# Fitting an antibody to a DUF2835 protein

The binder covers a helix and two neighboring loops on its target, a DUF2835 domain-containing protein from Verrucomicrobiota. This surface combines a largely nonpolar patch with several charged side chains.

Target sequence: MPDLILELHLTPDQMLGYYRGAVRTIVARATNGQTVQFPASVLQRHVTADGVHGRFRMEFDASHKFVRLEQLPG

Starting antibody Fv: VH: QVQLKQSGPGLVAPSQSLSITCTVSGFSLTSSAVSWVRQPPGKGLEWLGVIWRNGITNYNSALKSRLTISKDNSKSQVFLKMNSLQSEDTARYYCASENPTLYALEYWGQGTSVTVSA VL: DVLMTQSPLSLPVSLGDQASISCRSSQSLLLPDGHTLLEWYLQKPGQSPKLLIYKVSNRFSGVPNRFSGSGSGTDFTLKISRVEAEDLGVYYCFQNLHPPFTFGGGTKLEIK

Computed backbone of the complex, before any changes:
């Protein structure tokens, strides 16, 4: 599976739902139109006072298993 | 006016199951989470678990193997089931609804007194 | 699990006294987005608990301004500037941020 590009825009209240266990996984659409689902914990290091915003590269291994999420410039 | 009305048995034999129903009015279970809290006689409050608007649940770590929280949105009912009751489960059991803006337990039921004795 | 420790366990006062109740968490309740879900509840004899303070320092509707909450991180305080008879009961802090959510052990405010 090739790397996917995600444009994420999650408010502080939405992130709070993930921290409190109200939502276990995040569902997002990549820029190529694919829908991806990943554990909310993946976003933890990217949280700011305004939530999570920006473009991200999601990397997978040969077995389609999540490897990392990296924030891109801009 | 928001109300949480509780029903369920008051006396339970050891090793049996407890079932309590919390019927809510004045708000929708699709809008607010509901938590369960218990209080043994003369002791403090113990959080048992929550059912979120979307039906996901989280439980007290020590009790999760014996607890099930569920709901029926169309009947405005939240259910607590606890298996394998022992004397230390004697307590007053409360349901409480969370204010979705304040994230705090705004409305509380009257409580259900549960005694576990042979 | 986050342990919530209250002190004192019992607080005898005279009416009109100032009262101060401490609550400490075993983990920080501060998130990077600024949320801190620390609440205070009062339970009067024979009654269900009722909300006093949410998000550390915000008084719930109808709560008199003699109640104030403060603190950050792991250390929180509830103060009552002038205790009235209607304030007697057991006070609980509650962290509503990290599952499983947890109450403090309670502080009984009573007339000496």

Every structure and binding outcome here is computed, and none has been measured. Numbering runs sequentially along each chain. H: and L: mark the binder's heavy and light chains, and target residues have no prefix.

At the start, CDR-L1 lies against Pro12, Leu16, Tyr19 and Ala49. CDR-L3 and H:Glu98 meet Arg20, while CDR-H2 follows the loop from Gly21 to Arg24. This design is the first running best, and substitutions carry forward only when a trial improves on the running best.

## The light-chain loops along the helix

Problem 1. What does L:Asp33Arg/L:Asn96Tyr do?

Solution. The pair is expected to hurt. L:Tyr96 keeps the hydrogen bonds to Arg20, but L:Arg33 loses Pro12, and L:His35 comes away from Pro12 and Leu16. Poorer coverage of the helix may be the cost.

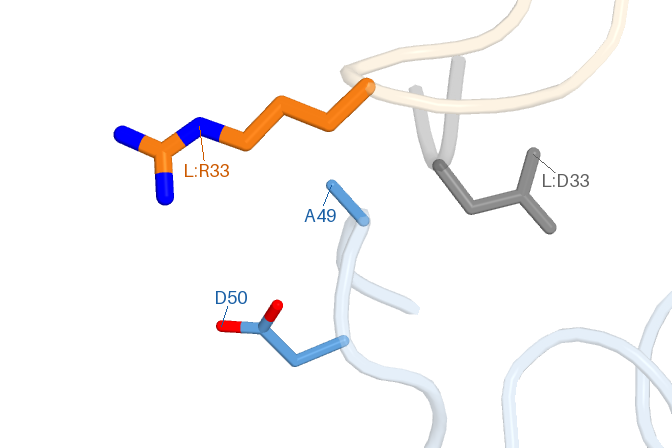
L:Asp33Arg near Ala49 and Asp50, with the old binder laid onto the new pose (old side chain gray, new orange, target residues blue). Each close-up shows one of several predicted models, with close polar atoms joined by dashes; the text goes by what most predictions agree on, which may be fewer bonds.

Problem 2. How does L:Asp33Trp/L:Asn96Gln compare with the start?

Solution. Little change is expected. The tryptophan spreads across Met15, Leu16, Tyr19, Val47 and Ala49. However, L:His35 loses its packing and L:Gln96 keeps only the backbone hydrogen bond to Arg20, so gains and losses may cancel.

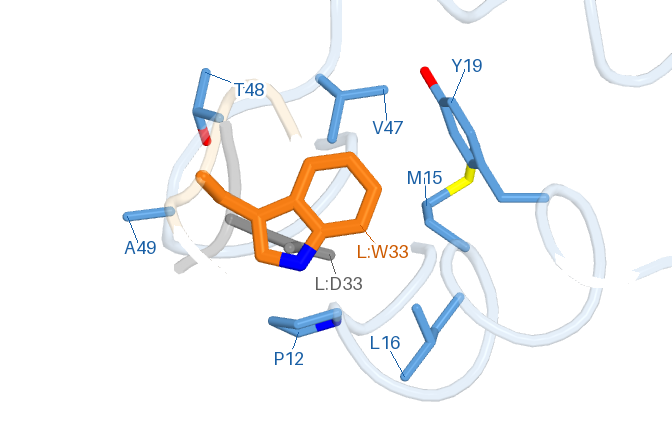
L:Asp33Trp among Met15, Leu16, Tyr19, Val47 and Ala49.

Problem 3. What follows from L:Asp33Glu/L:Leu97Met?

Solution. Predicted binding stays about level. The longer acid trades Ala49 for Val47 and Tyr19, hydrogen bonding to the latter. L:Met97 remains peripheral, and H:Tyr103 loses its hydrogen bond to Asp13.

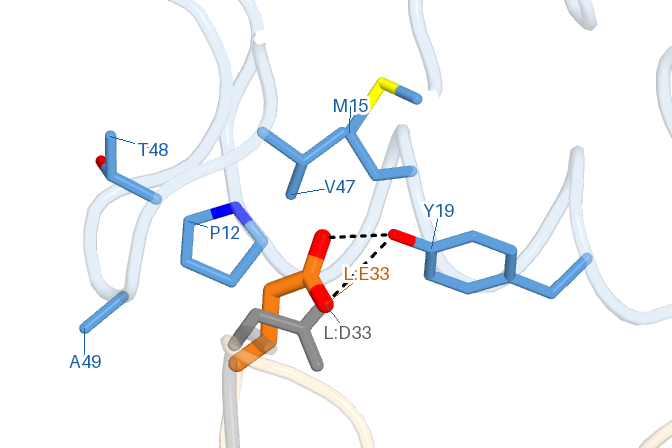
L:Asp33Glu beside Pro12, Tyr19 and Val47.

Problem 4. How does L:Pro32Tyr/L:Asp33Asn/L:Asn96Asp/L:Phe101Pro fare?

Solution. It is expected to hurt badly. The binder cannot be placed reliably, so there are no new contacts to interpret. L:Phe101 previously lay against Arg20, and removing one proline while adding another could reshape both loops.

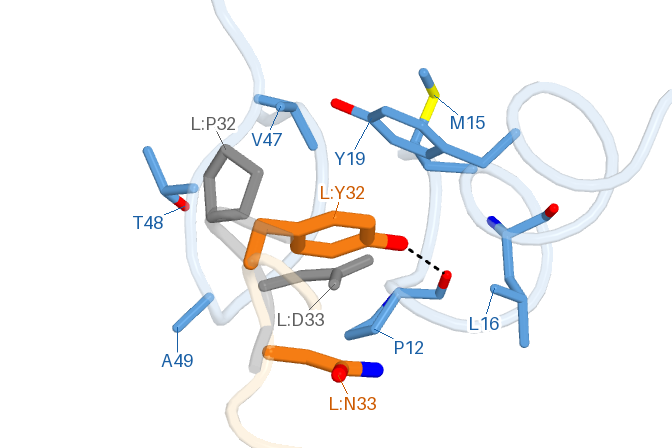
L:Pro32Tyr/L:Asp33Asn with Pro12, Tyr19, Val47 and Ala49.

Problem 5. What about L:Pro32Asn/L:Pro99Asp?

Solution. This pair is expected to hurt greatly, and no dependable pose emerges. L:Pro32 had only grazed the target, while L:Pro99 rested on Arg20. Proline restricts the backbone, so losing both may loosen the loops.

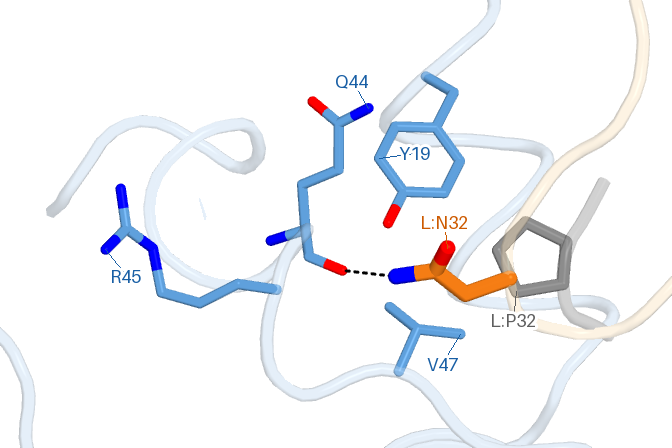
L:Pro32Asn with Tyr19, Gln44, Arg45 and Val47.

Problem 6. What is the effect of L:Pro32Lys/L:Asp33Phe/L:His35Leu/L:Leu37Ala?

Solution. The expected effect is neutral. L:Phe33 keeps the aspartate's partners, Pro12 and Ala49, and adds Met15, Leu16, Tyr19 and Val47. L:Lys32 also reaches Val47. Possibly offsetting this, L:Leu35 gives up Pro12 and L:Ala37 loses Leu16 and Arg20.

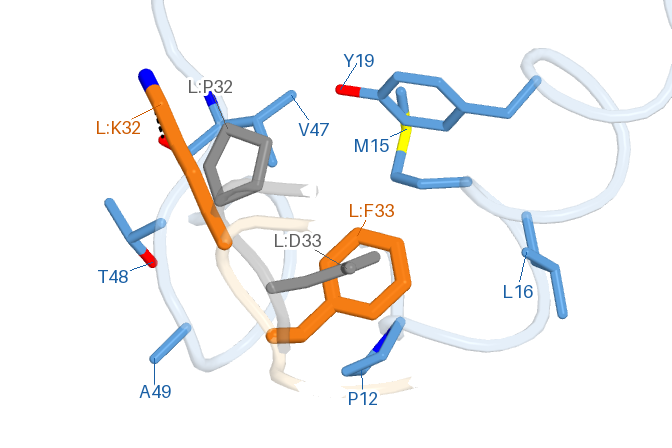
L:Pro32Lys/L:Asp33Phe with Pro12, Met15, Tyr19 and Val47.

Problem 7. Where does L:Asp33Phe/L:His35Tyr/L:Asn96Asp lead?

Solution. It is expected to help, and all three substitutions enter the running best. L:Phe33 again covers the nonpolar patch. L:Tyr35 keeps Leu16 and hydrogen bonds to Asp13, while L:Asp96 turns a hydrogen bond with Arg20 into a salt bridge and retains the backbone bond. The same phenylalanine brought no net gain in trial 6, so its company seems to matter.

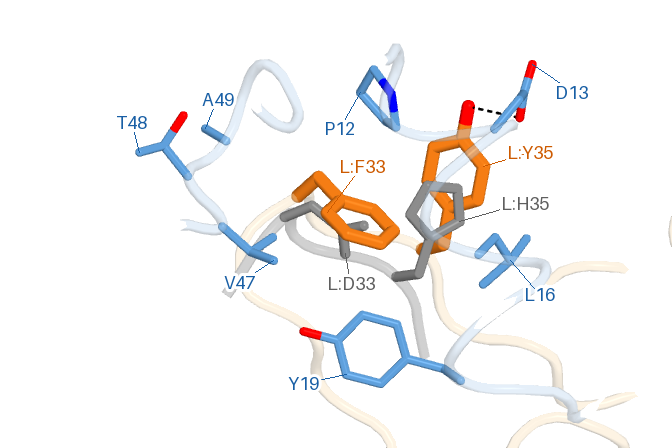
L:Asp33Phe/L:His35Tyr with Pro12, Asp13, Leu16 and Tyr19.

## Around Arg20 and the loop beyond it

Problem 8. On this running best, what does L:Leu97Thr/L:His98Val do?

Solution. No real difference is expected. L:Thr97 skims the target much as leucine did, and L:Val98 just reaches Tyr19. L:Pro32 also settles against Tyr19, without evident benefit.

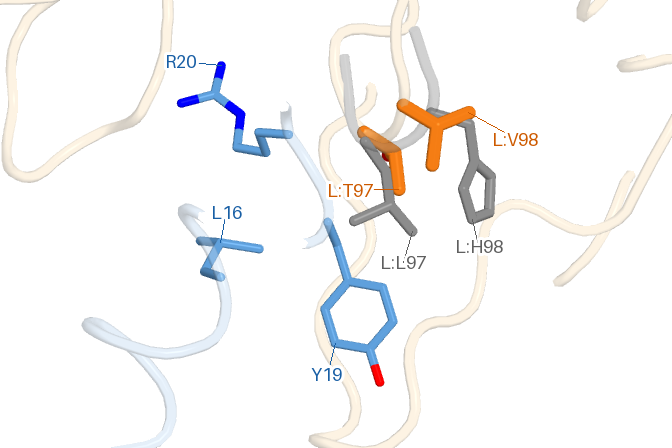
L:Leu97Thr/L:His98Val near Leu16, Tyr19 and Arg20.

Problem 9. How does the design respond to L:Leu37Ser/L:Asp96Asn?

Solution. Predicted binding holds roughly steady. The serine loses Leu16 and Arg20, the asparagine gives up the salt bridge, and neither L:Tyr35 nor H:Tyr103 still bonds to Asp13. H:Trp52 gains a hydrogen bond to the Gly21 backbone. The contacts do not readily explain this tolerance, which cautions against crediting trial 7 to the salt bridge alone.

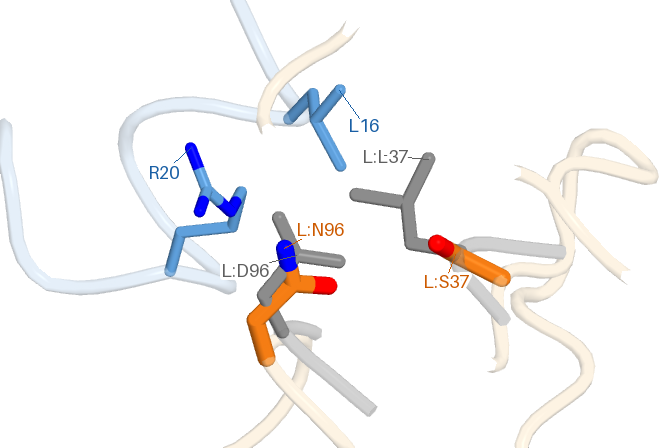
L:Leu37Ser/L:Asp96Asn beside Leu16 and Arg20.

Problem 10. What comes of H:Thr57Asp/L:Leu37Gln/L:Leu97Thr/L:Pro99Val?

Solution. Together they are expected to help, and the variant becomes the running best. Where threonine only brushed Arg24, H:Asp57 makes a salt bridge and a backbone hydrogen bond. L:Val99 keeps Arg20, adds Gly21 and bonds backbone to backbone with Tyr19, plausibly using the amide hydrogen that proline lacks. L:Gln37 and L:Thr97 touch only lightly, and H:Tyr103 loses Asp13 and Arg20. The new bonds may explain the gain, though no substitution is isolated.

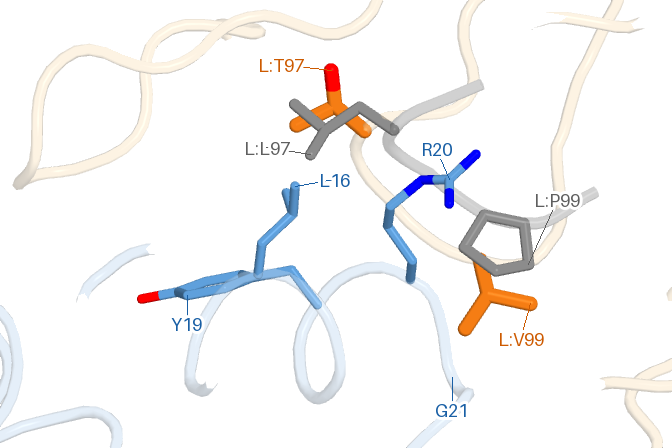
L:Leu97Thr/L:Pro99Val with Leu16, Tyr19, Arg20 and Gly21.

## The nonpolar patch and its neighbors

Problem 11. What happens with L:Pro32Gln/L:Phe33Leu?

Solution. The change is expected to hurt severely. The binder adopts a different pose, in which neither residue holds the target. Proline had rested on Val47 and phenylalanine had spanned the patch, suggesting that the pair helps seat CDR-L1.

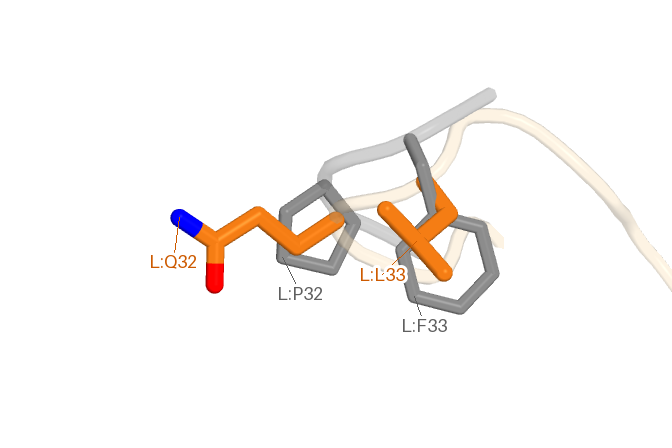
L:Pro32Gln/L:Phe33Leu, with the old binder laid onto the new pose.

Problem 12. How does L:Phe33Tyr/L:Phe101Lys compare with the running best?

Solution. It is expected to hurt a great deal. Tyrosine loses Met15, Tyr19 and Val47, perhaps because its hydroxyl fits poorly there. L:Lys101 puts a positive charge beside Arg20, where a ring used to pack, and L:Tyr35 loses Pro12 and Asp13. Either substitution could be responsible.

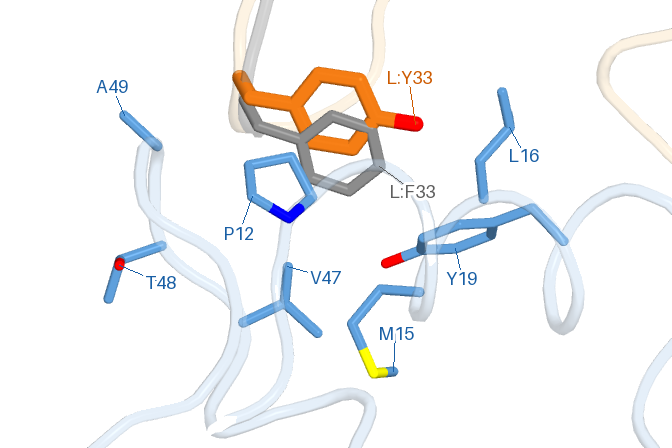
L:Phe33Tyr with Pro12, Met15, Leu16, Tyr19 and Ala49.

Problem 13. What does L:Phe33Leu/L:Asp96Val/L:Val99Tyr/L:Phe101Ser bring?

Solution. These substitutions are expected to hurt badly, and the complex has no trustworthy pose. They replace the ring on the patch and three residues touching Arg20 at once, so the loss cannot be assigned to one position.

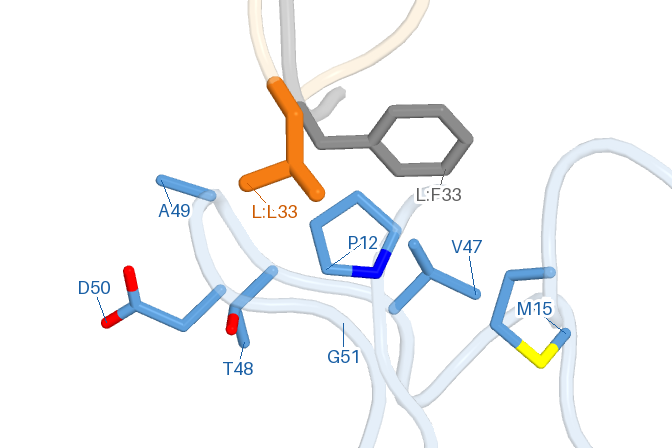
L:Phe33Leu laid onto the earlier design's pose, near Pro12, Met15, Val47 and Ala49.

Problem 14. What is the result of H:Glu98Asp/L:Phe33Leu/L:Tyr35Phe/L:Thr97Ile?

Solution. The set is expected to hurt markedly. H:Asp98 retains the Arg20 salt bridge, and L:Ile97 gains packing against Tyr19 and Arg20. However, L:Leu33 misses Ala49, L:Phe35 lacks the hydroxyl that bonded to Asp13, and H:Trp52 and H:Asn58 lose their bonds to Gly21. Small losses may add up, although the contacts only partly explain so large a drop.

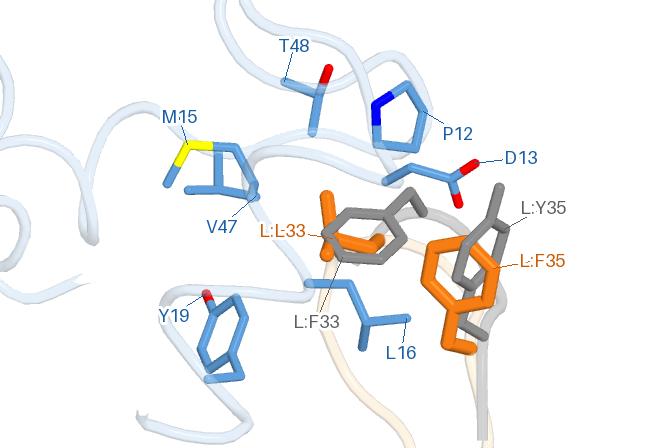
L:Phe33Leu/L:Tyr35Phe with Pro12, Asp13, Met15 and Leu16.

## CDR-H3 and the light chain around Leu16

Problem 15. How does H:Tyr103Asn/L:Leu31Thr/L:Phe33Pro/L:Asp96Asn turn out?

Solution. It is expected to hurt heavily. In an altered pose, L:Thr31 loses Tyr19, L:Pro33 leaves the patch and L:Asn96 keeps only its backbone bond to Arg20. H:Asn103 meets Arg20 instead of Leu16. Loss of the nonpolar packing by CDR-L1 is a plausible cause.

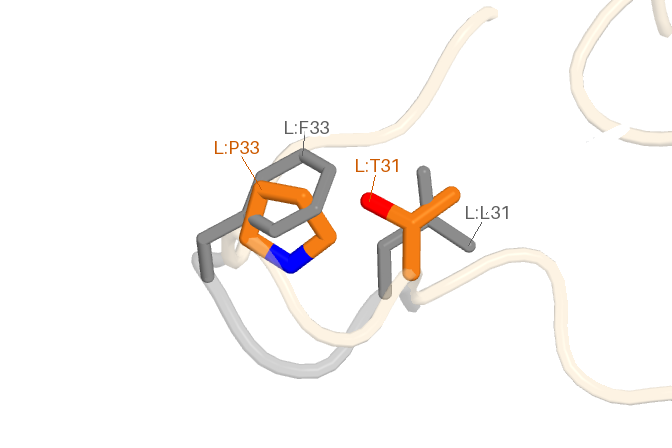
L:Leu31Thr/L:Phe33Pro, with the old binder laid onto the new pose.

Problem 16. What follows from H:Tyr103Leu/L:His98Val?

Solution. This pair is expected to help, and both join the running best. H:Leu103 only brushes Leu16 and Arg20, whereas tyrosine packed against Leu16, and L:Val98 grazes Tyr19 as histidine did. The contacts do not explain the gain. L:His98Val was part of a neutral pair in trial 8, which tentatively points to the heavy-chain substitution, though the background differs.

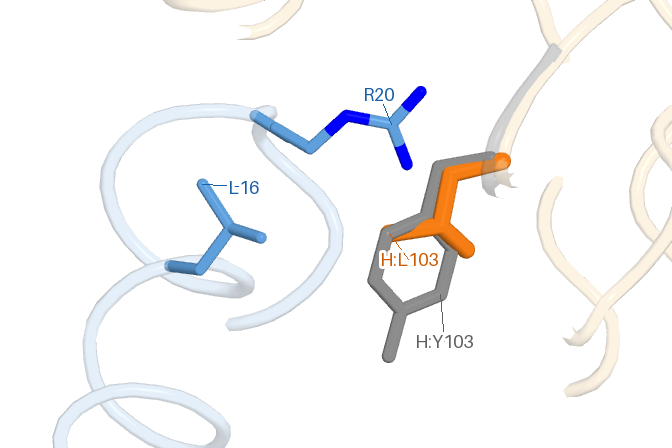
H:Tyr103Leu near Leu16 and Arg20.

Problem 17. What does L:Phe33Asp/L:Tyr35Thr/L:Thr97Leu do?

Solution. The combination is expected to hurt sharply. L:Asp33 holds only Pro12, L:Thr35 makes no lasting contact, and L:Leu97 stays peripheral. L:Val99 also loses its backbone bond to Tyr19. Short polar side chains apparently cannot replace the two rings here.

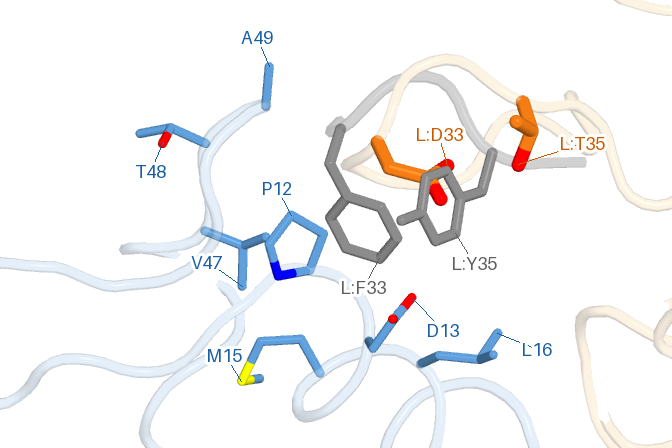
L:Phe33Asp/L:Tyr35Thr with Pro12, Asp13, Met15 and Leu16.

Problem 18. How does L:Pro32Glu/L:Tyr35Gly/L:Thr97Tyr fare?

Solution. It is expected to hurt greatly. Glycine gives up Pro12, Asp13 and Leu16, while L:Glu32 merely skirts Val47, where proline had packed. L:Tyr97 gains packing on Tyr19, seemingly too little to offset the lost contacts and a potentially more flexible CDR-L1.

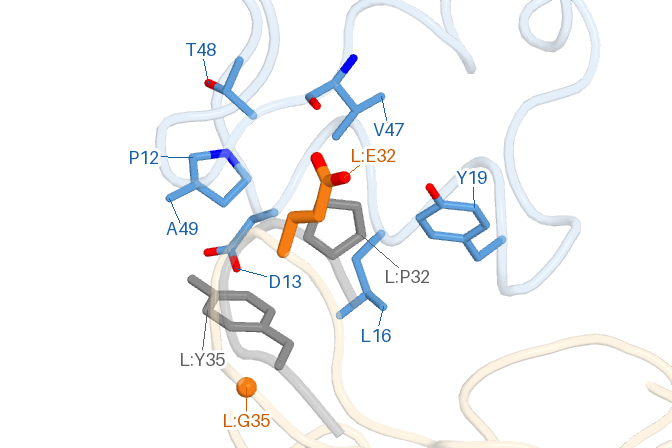
L:Pro32Glu/L:Tyr35Gly with Pro12, Asp13, Leu16 and Val47.

## The whole interface

The overall best is the design from trial 16, predicted to bind far better than the start. It carries H:Thr57Asp/H:Tyr103Leu and L:Asp33Phe/L:His35Tyr/L:Leu37Gln/L:Asn96Asp/L:Leu97Thr/L:His98Val/L:Pro99Val.

Final sequence: VH: QVQLKQSGPGLVAPSQSLSITCTVSGFSLTSSAVSWVRQPPGKGLEWLGVIWRNGIDNYNSALKSRLTISKDNSKSQVFLKMNSLQSEDTARYYCASENPTLLALEYWGQGTSVTVSA VL: DVLMTQSPLSLPVSLGDQASISCRSSQSLLLPFGYTQLEWYLQKPGQSPKLLIYKVSNRFSGVPNRFSGSGSGTDFTLKISRVEAEDLGVYYCFQDTVVPFTFGGGTKLEIK

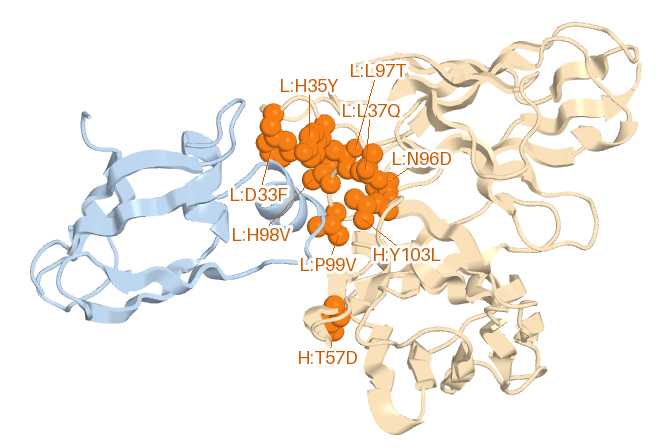
The final complex, with the target pale blue, the binder pale orange and side chains that differ from the start as orange spheres.

Because every trial combines substitutions, preferences at single positions remain inferences. On the nonpolar patch, the predictions favor aromatic coverage: L:Phe33 across Pro12, Met15, Leu16, Tyr19, Val47 and Ala49, together with L:Tyr35 along Pro12, Asp13 and Leu16. L:Leu31 and L:Pro32 add nonpolar packing alongside.

At the arginines, they favor acids backed by hydrophobic side chains. H:Glu98, L:Asp96, H:Trp52 and L:Phe101 surround Arg20, although L:Asn96 can also serve, and H:Asp57 and H:Ile56 meet Arg24. Between and beside these, L:Val99, H:Trp52, H:Asn54 and H:Asn58 hydrogen bond to the target backbone. Positions L:37, L:97 and L:98 appear more permissive, and H:103 does not need a ring.

The predictions disfavor combinations that shrink L:Phe33 or make it polar, strip L:Tyr35 down to a small residue, or replace L:Phe101, whether by a small side chain or by a positive charge next to Arg20.